Nanobody variants against a Clostridium YozE SAM-like domain-containing protein

Target sequence: MNRIILVDEKTTFRQWIVKSYLDNNPRGDLARDVLKDVNFPNTHDYSEMVDYLRYKKACKEAMDVFRSSYRTFAKLKGLD

Starting nanobody, numbered sequentially along the chain: QVQLQESGGGLVQPGGSLRLSCSASGSTFGIVEMGWYRQALGKQRELVANIFISGQIDYIDSVKGRFTISRDNAKNMVYLQMNSLKPEDTAVYFCNAVSLNLSENSDITYYWGQGTQVTVSS

This is the structural model for those sequences.
Amino acid sequence: MNRIILVDEKTTFRQWIVKSYLDNNPRGDLARDVLKDVNFPNTHDYSEMVDYLRYKKACKEAMDVFRSSYRTFAKLKGLD
Amino acid sequence: QVQLQESGGGLVQPGGSLRLSCSASGSTFGIVEMGWYRQALGKQRELVANIFISGQIDYIDSVKGRFTISRDNAKNMVYLQMNSLKPEDTAVYFCNAVSLNLSENSDITYYWGQGTQVTVSS
Repeated sequence: MNRIILVDEKTTFRQWIVKSYLDNNPRGDLARDVLKDVNFPNTHDYSEMVDYLRYKKACKEAMDVFRSSYRTFAKLKGLD
Repeated sequence: QVQLQESGGGLVQPGGSLRLSCSASGSTFGIVEMGWYRQALGKQRELVANIFISGQIDYIDSVKGRFTISRDNAKNMVYLQMNSLKPEDTAVYFCNAVSLNLSENSDITYYWGQGTQVTVSS
């Protein structure tokens, strides 16, 4: 089964999520949080981003939005 | 290729007010967010307030009701009105701009001013 790849494999989650910065929804909230956080990891490593968000004491709702957004990102890259 | 210049810092007594200004010059068309960070002696730089091109504004809790960020789009200026100043507000305040290139790989560039000292002391 061939997966449709809609996001370049070199694109990180950080680079992808910030495209939603004008959206009036929880993904847009995450996008804006990432934009204003110069230290948000620019990495392909899911665990590094989770660890960073826990270090920053992200609430459950923010973590849920991150996980949901990452799942979409992974599907678009053909990783899921 | 964006230059940020802060002004308006200084020495003020507790309860006083200051207004910080930041001008952006150069290639400013990609700027999607401007804001203020501060760094107290021996501490990490922290966000104080920011304003997105959409008009959305965020503040840290400790300054809500006391500080007001605003932007003059025509002049590429951002301001921070700081009222009811407290000694814990003492820090170097940095203007920040975020530029976003919405090309395929979304390049994010962060620009910083040199900082302006705010000292709140009796």

All structures and binding outcomes here come from computation, and none has been measured.

1. What happens with glutamate in place of the nanobody's Ser103, a CDR3 residue that only grazes the target's Lys19? Prediction: the variant ranks about the same, and the starting design stays. Glu103 makes no lasting contact, so a nearby lysine is evidently no guarantee of a salt bridge.

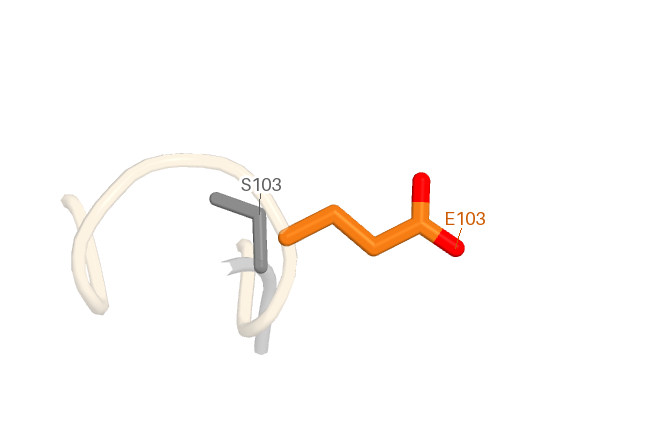
Glutamate in place of Ser103, with the old side chain gray and the new one orange; target residues, blue in close-ups, are too distant to appear here. Throughout, dashed lines are the polar contacts of just the one model drawn; the discussion ignores those that don't recur across predictions.

2. How does the nanobody fare with serine in place of Phe29, glycine in place of Glu104, valine in place of Ser106 and leucine in place of Ile108? Phe29, in CDR1, has no steady contact. In CDR3, Glu104 lies near the target's like-charged Asp8, Ser106 hydrogen-bonds to the backbone of its Gln15, and Ile108 rests against its Arg14, Val18 and Leu35. Prediction: affinity is lower, and no reliable binding pose emerges. Reshaping the well-packed side chain at 108 may be costly, but the four effects cannot be separated.

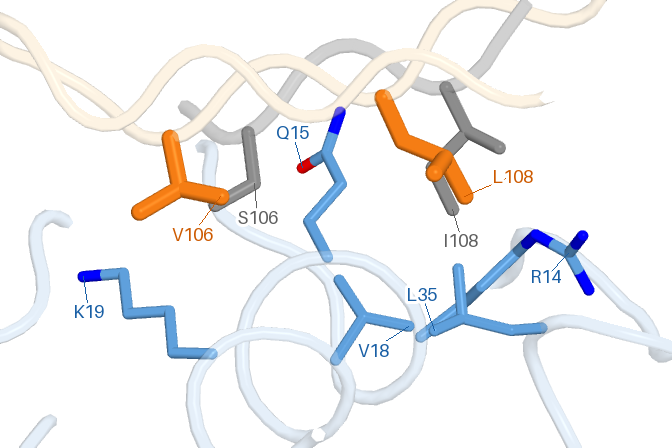
Leucine in place of Ile108 and valine in place of Ser106, beside target Arg14, Gln15, Val18 and Leu35.

3. What about tryptophan in place of Leu100 and serine in place of Asn105, both in CDR3? Leu100 lies against the target's Tyr21, and Asn105 uses its backbone to hydrogen-bond to the target's Gln15. Prediction: the pair ranks worse, with its placement uncertain. Serine could in principle keep a backbone bond, which makes tryptophan's bulk the likelier cause.

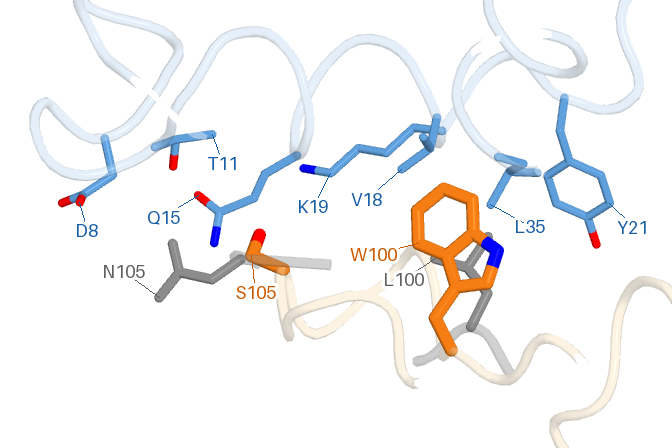
Tryptophan in place of Leu100 and serine in place of Asn105, overlaid on the earlier pose near target Gln15 and Tyr21.

4. What follows from valine in place of Phe52, the CDR2 ring that leans on the target's helical Arg32 and Leu35? Prediction: this replacement alone lowers affinity and leaves the binding mode unresolved. Valine is also hydrophobic, but probably too short to cover the surface that the ring reaches.

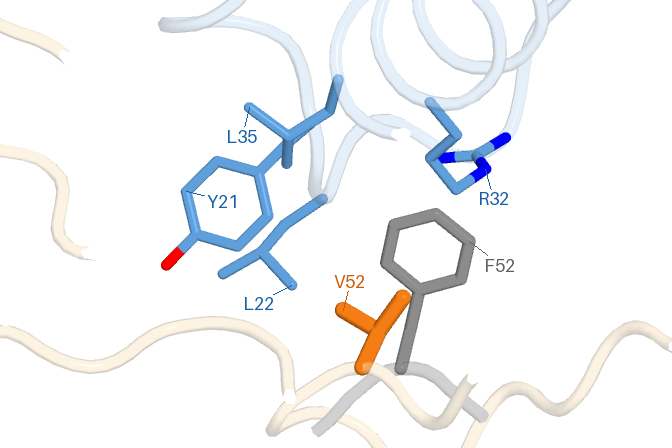
Valine in place of Phe52, with target Tyr21, Arg32 and Leu35.

5. Suppose the nanobody has alanine in place of Val32 and phenylalanine in place of Asn50: what then? Val32, in CDR1, touches the target's Tyr21, while Asn50, in CDR2, brushes its Lys36. Prediction: the variant ranks worse and cannot be placed with confidence. Alanine may give up packing against the tyrosine, or the new ring may crowd the lysine.

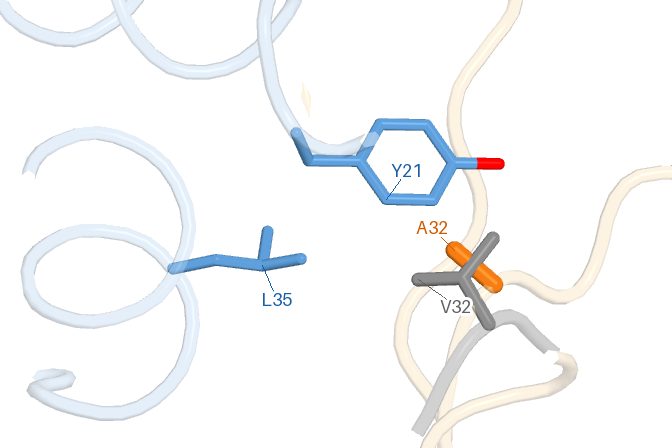
Alanine in place of Val32, near target Tyr21 and Leu35.

6. What comes of arginine in place of Ile53, histidine in place of Gln56, aspartate in place of Asn105 and valine in place of Ser106? In CDR2, Ile53 grazes the target's Tyr21, and Gln56 both contacts and hydrogen-bonds to its Arg32. Asn105 and Ser106 each bond to its Gln15. Prediction: affinity is essentially unchanged, so the starting design stays. Arg53 finds no steady partner, and His56 touches Arg32 without the hydrogen bond. Asp105 forms a salt bridge with the target's Lys10, Val106 sits against Gln15 and bonds to it through its own backbone, and the nanobody's Glu104 no longer lies close to the target's Asp8. Gains and losses may cancel.

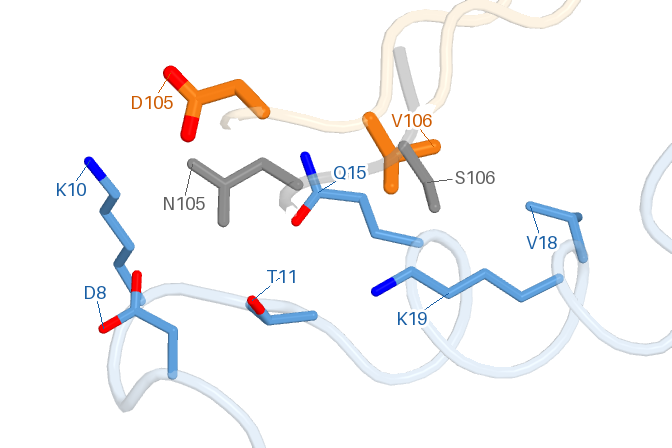
Valine in place of Ser106 and aspartate in place of Asn105, with target Lys10 and Gln15.

7. Where does the design stand with alanine in place of Val32, tryptophan in place of Leu100, and phenylalanine in place of both Leu102 and Glu104? The first three old residues all touch the target's Tyr21, and Glu104 is near its Asp8. Prediction: it ranks worse, without a dependable pose. Changing three neighbors of one tyrosine together plausibly spoils the fit around its ring.

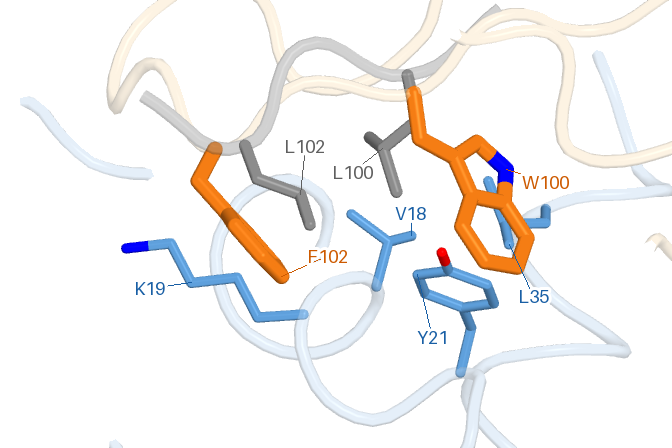
Tryptophan in place of Leu100 and phenylalanine in place of Leu102, overlaid on the earlier pose near target Lys19 and Tyr21.

8. What is the effect of aspartate in place of Val32, tryptophan in place of Gln56, arginine in place of Asp58 and tyrosine in place of Glu104? The old residues respectively touch the target's Tyr21, bond to its Arg32, form a salt bridge from CDR2 to its Lys36, and lie near its Asp8. Prediction: affinity falls, and the model settles on no clear arrangement. Arg58 would present a positive charge to a lysine, a reasonable suspect among the four.

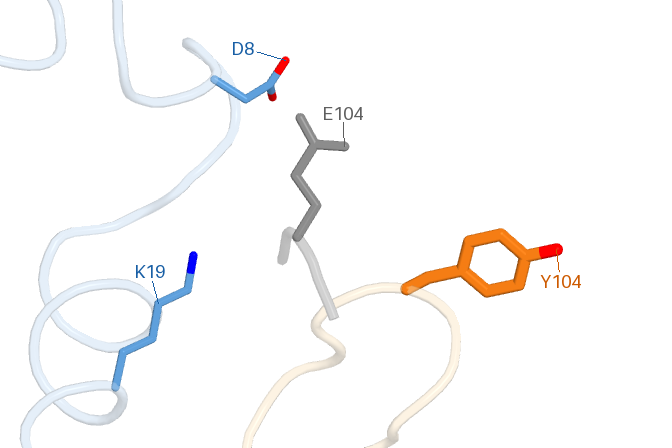
Tyrosine in place of Glu104, overlaid on the earlier pose beside target Asp8 and Lys19.

9. How about lysine in place of Tyr110? This CDR3 tyrosine hydrogen-bonds to the target's Arg14 and to the backbone of its Leu35, and rests on its Val38. Prediction: the variant ranks worse, and its pose is in doubt. Lysine lacks a flat packing surface and would bring a positive charge toward Arg14; either could matter.

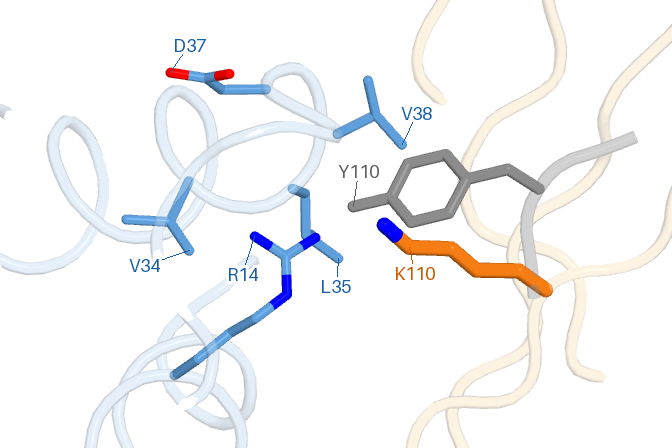
Lysine in place of Tyr110, among target Arg14, Leu35 and Val38.

10. What results from glutamate in place of Ser54 and threonine in place of Ser106? Ser54, in CDR2, scarcely reaches the target's Leu22, while Ser106 bonds to its Gln15. Prediction: affinity is lower, with no trustworthy pose. The contacts do not explain this, since threonine retains a hydroxyl and valine, similar in shape, was accommodated in variant 6.

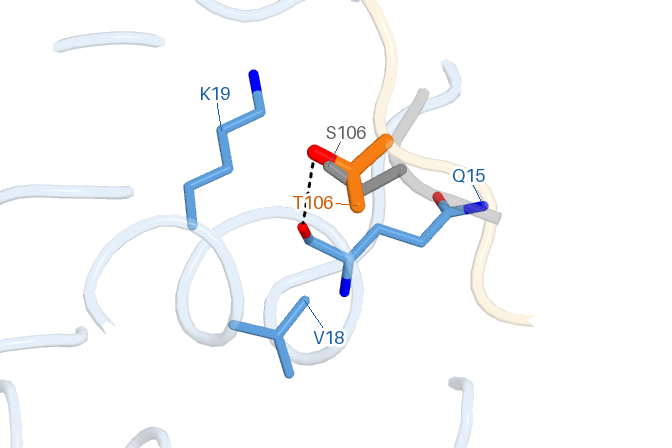
Threonine in place of Ser106, near target Gln15, Val18 and Lys19.

11. What if the nanobody carries tyrosine in place of both Asn50 and Asn105, threonine in place of Ser106 and lysine in place of Tyr110? Asn50 brushes the target's Lys36, Asn105 and Ser106 bond to its Gln15, and Tyr110 meets its Arg14, Leu35 and Val38. Prediction: the combination ranks worse and yields no convincing complex. Lys110 was unfavorable alone, so this says little about the other three.

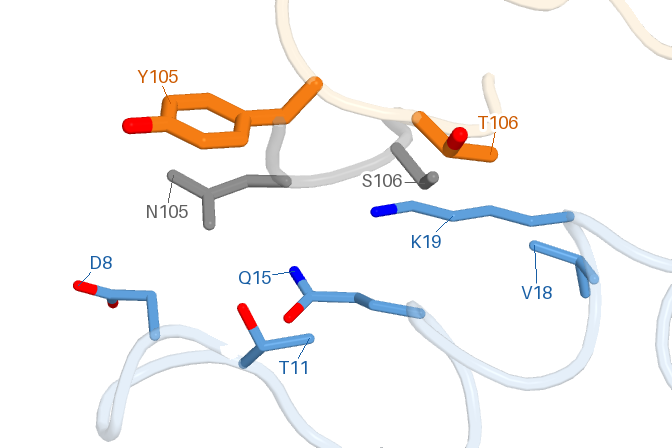
Threonine in place of Ser106 and tyrosine in place of Asn105, overlaid on the earlier pose near target Asp8, Gln15 and Lys19.

12. What does glutamine do in place of Tyr110, the partner of the target's Arg14, Leu35 and Val38? Prediction: affinity drops, and the nanobody's position is uncertain. Glutamine is neutral and can hydrogen-bond, so charge is unlikely to be the whole story at this site. The ring itself seems to matter.

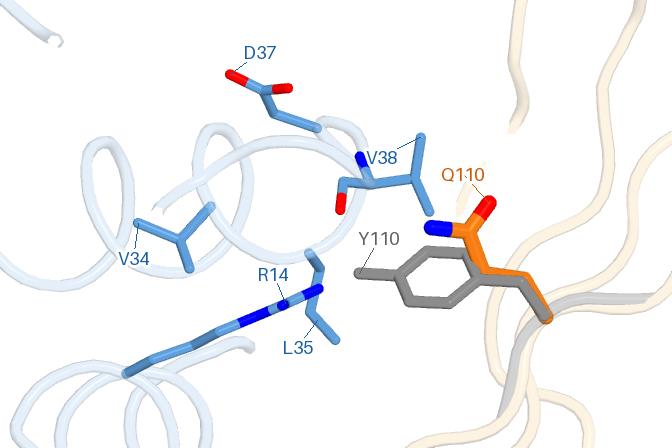
Glutamine in place of Tyr110, overlaid on the earlier pose with target Arg14, Leu35 and Val38.

13. What happens with asparagine in place of Gly30, a CDR1 residue with no steady contact, and aspartate in place of Asn50, which brushes the target's Lys36? Prediction: the variant ranks better and becomes the best design so far, carrying both replacements forward. Asn30 makes no steady contact either, but Asp50 forms a salt bridge with Lys36, and the nanobody's Val98 now meets the target's Leu35. The bridge is the likely source of the gain, although it is not tested alone: aspartate adds a complementary charge without the bulk of the rings tried here.

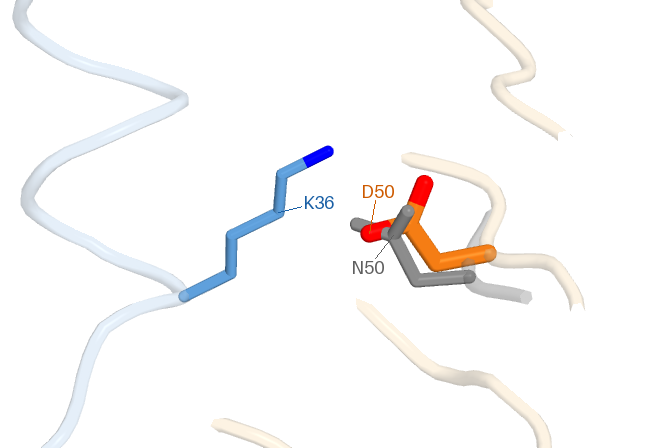
Aspartate in place of Asn50, beside target Lys36.

14. How does the best design so far respond to histidine in place of Tyr110, which bonds to the target's Arg14 and Leu35 and touches its Val38? Prediction: the ranking holds about level, and tyrosine is retained. His110 keeps the bond to the Leu35 backbone and lies against the target's Val38 and Lys36, though the Arg14 bond and the nanobody's Val98 contact disappear. Set beside lysine and glutamine, this suggests that the site favors a ring able to donate a hydrogen bond.

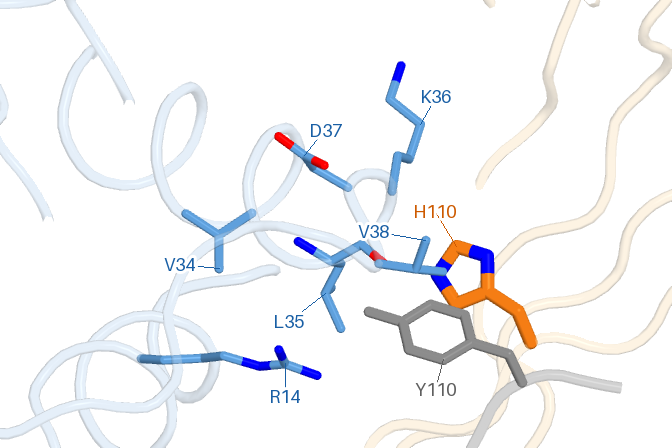
Histidine in place of Tyr110, with target Arg14, Leu35, Lys36 and Val38.

15. What about tyrosine in place of Leu100 and glutamine in place of Leu102? In the best design so far, Leu100 touches the target's Val18 and Tyr21, and Leu102 its Lys19. Prediction: affinity is lower, and no pose is well supported. Every variant with a large ring at 100 has ranked worse, hinting at limited room, but each carries other replacements too.

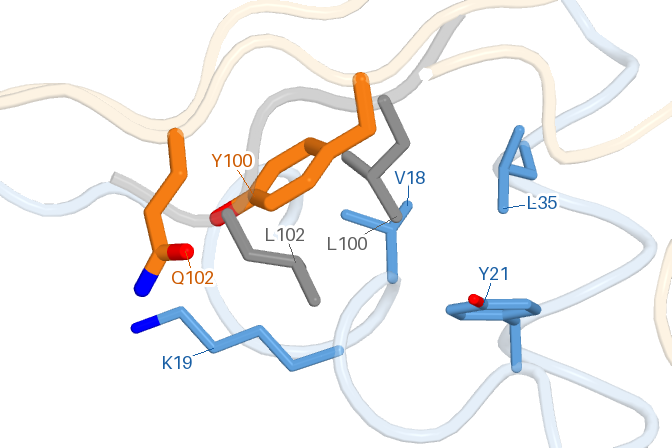
Tyrosine in place of Leu100 and glutamine in place of Leu102, overlaid on the earlier pose near target Val18, Lys19 and Tyr21.

16. What comes of lysine in place of Asp58, which pairs with the target's Lys36, and glycine in place of Leu102, which rests on its Lys19? Prediction: the variant ranks worse, with an unsettled binding mode. As in variant 8, reversing the charge at 58 probably turns attraction into repulsion. Glycine also removes a packing side chain and may loosen CDR3.

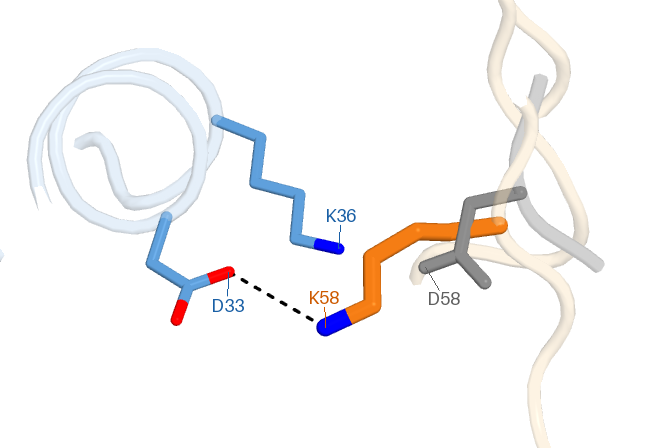
Lysine in place of Asp58, near target Asp33 and Lys36.

17. What follows from leucine in place of Glu33, a CDR1 residue with no steady target contact? Prediction: affinity is far higher, and Leu33 is carried forward in the new best design so far. It settles against the target's Lys36, which the nanobody's Phe52 now touches too. Lysine has a hydrocarbon stem beneath its charged tip, and leucine probably covers that stem while Asp50 and Asp58 satisfy the charge. Removing an unpaired acid near those aspartates may also help.

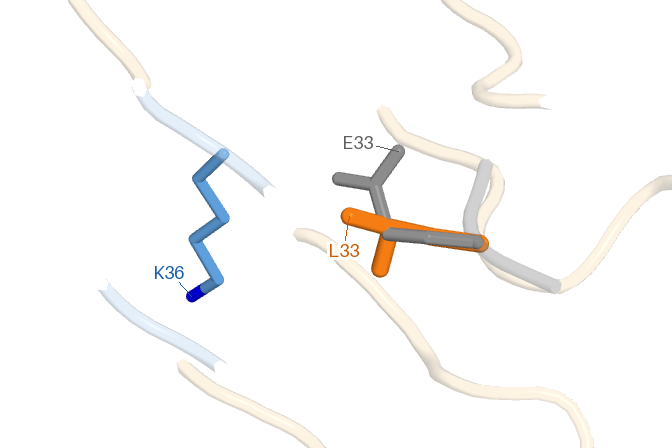
Leucine in place of Glu33, beside target Lys36.

18. How does the nanobody fare with aspartate in place of Ile53, isoleucine in place of Gln56, valine in place of Ser106 and glutamate in place of Asp107? Ile53 now lies against the target's Tyr21, Gln56 bonds to its Arg32, Ser106 bonds to its Gln15, and Asp107, in CDR3, has no steady partner. Prediction: the variant ranks better, and all four replacements are kept. Asp53 adds a hydrogen bond to Tyr21 while still touching it. Ile56 and Val106 give up their hydrogen bonds but nestle against Arg32 and against Gln15 and Lys19, respectively. Glu107 has no steady contact, and the nanobody loses Leu102's contact with Lys19 and Asn105's bond to Gln15. The new bond and nonpolar packing may outweigh these losses, but no single replacement can be credited.

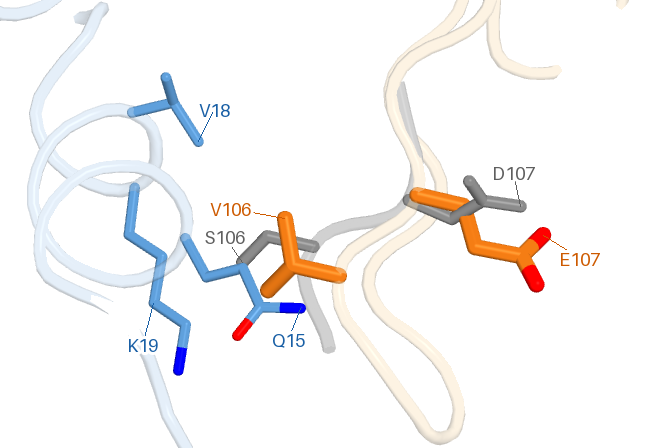
Valine in place of Ser106 and glutamate in place of Asp107, with target Gln15, Val18 and Lys19.

Variant 18 is the best overall, ranking far better than the start, with a moderately confident predicted interface. Its sequence is: QVQLQESGGGLVQPGGSLRLSCSASGSTFNIVLMGWYRQALGKQRELVADIFDSGIIDYIDSVKGRFTISRDNAKNMVYLQMNSLKPEDTAVYFCNAVSLNLSENVEITYYWGQGTQVTVSS

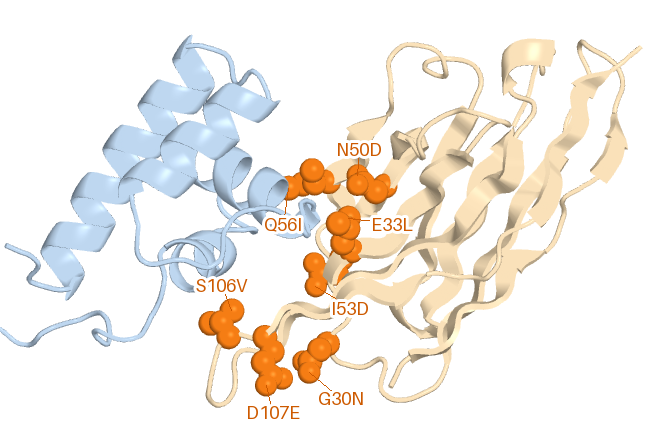
The final complex, with the target pale blue, the nanobody pale orange and side chains that differ from the start as orange spheres.

What, then, does this target want? The predictions favor surrounding its Lys36 with two kinds of chemistry: aspartates at nanobody positions 50 and 58 for the charge, and Leu33 and Phe52 for packing. Leu33 is the clearest single gain. Around the target's Tyr21, they favor Val32, Phe52 and Leu100, with Asp53 as a hydrogen-bond partner. Along the target's helices, the final design uses nonpolar side chains: Ile56 against Arg32, Val98 against Leu35, Val106 against Gln15 and Lys19, and Ile108 against Arg14, Val18 and Leu35. Nanobody position 110 does best with a hydrogen-bonding ring, either tyrosine or histidine.

The predictions most directly disfavor valine at 52 and lysine or glutamine at 110. On the weaker evidence of combined replacements, they also argue against a positive charge at 58, large rings at 50 or 100, and alanine or aspartate at 32.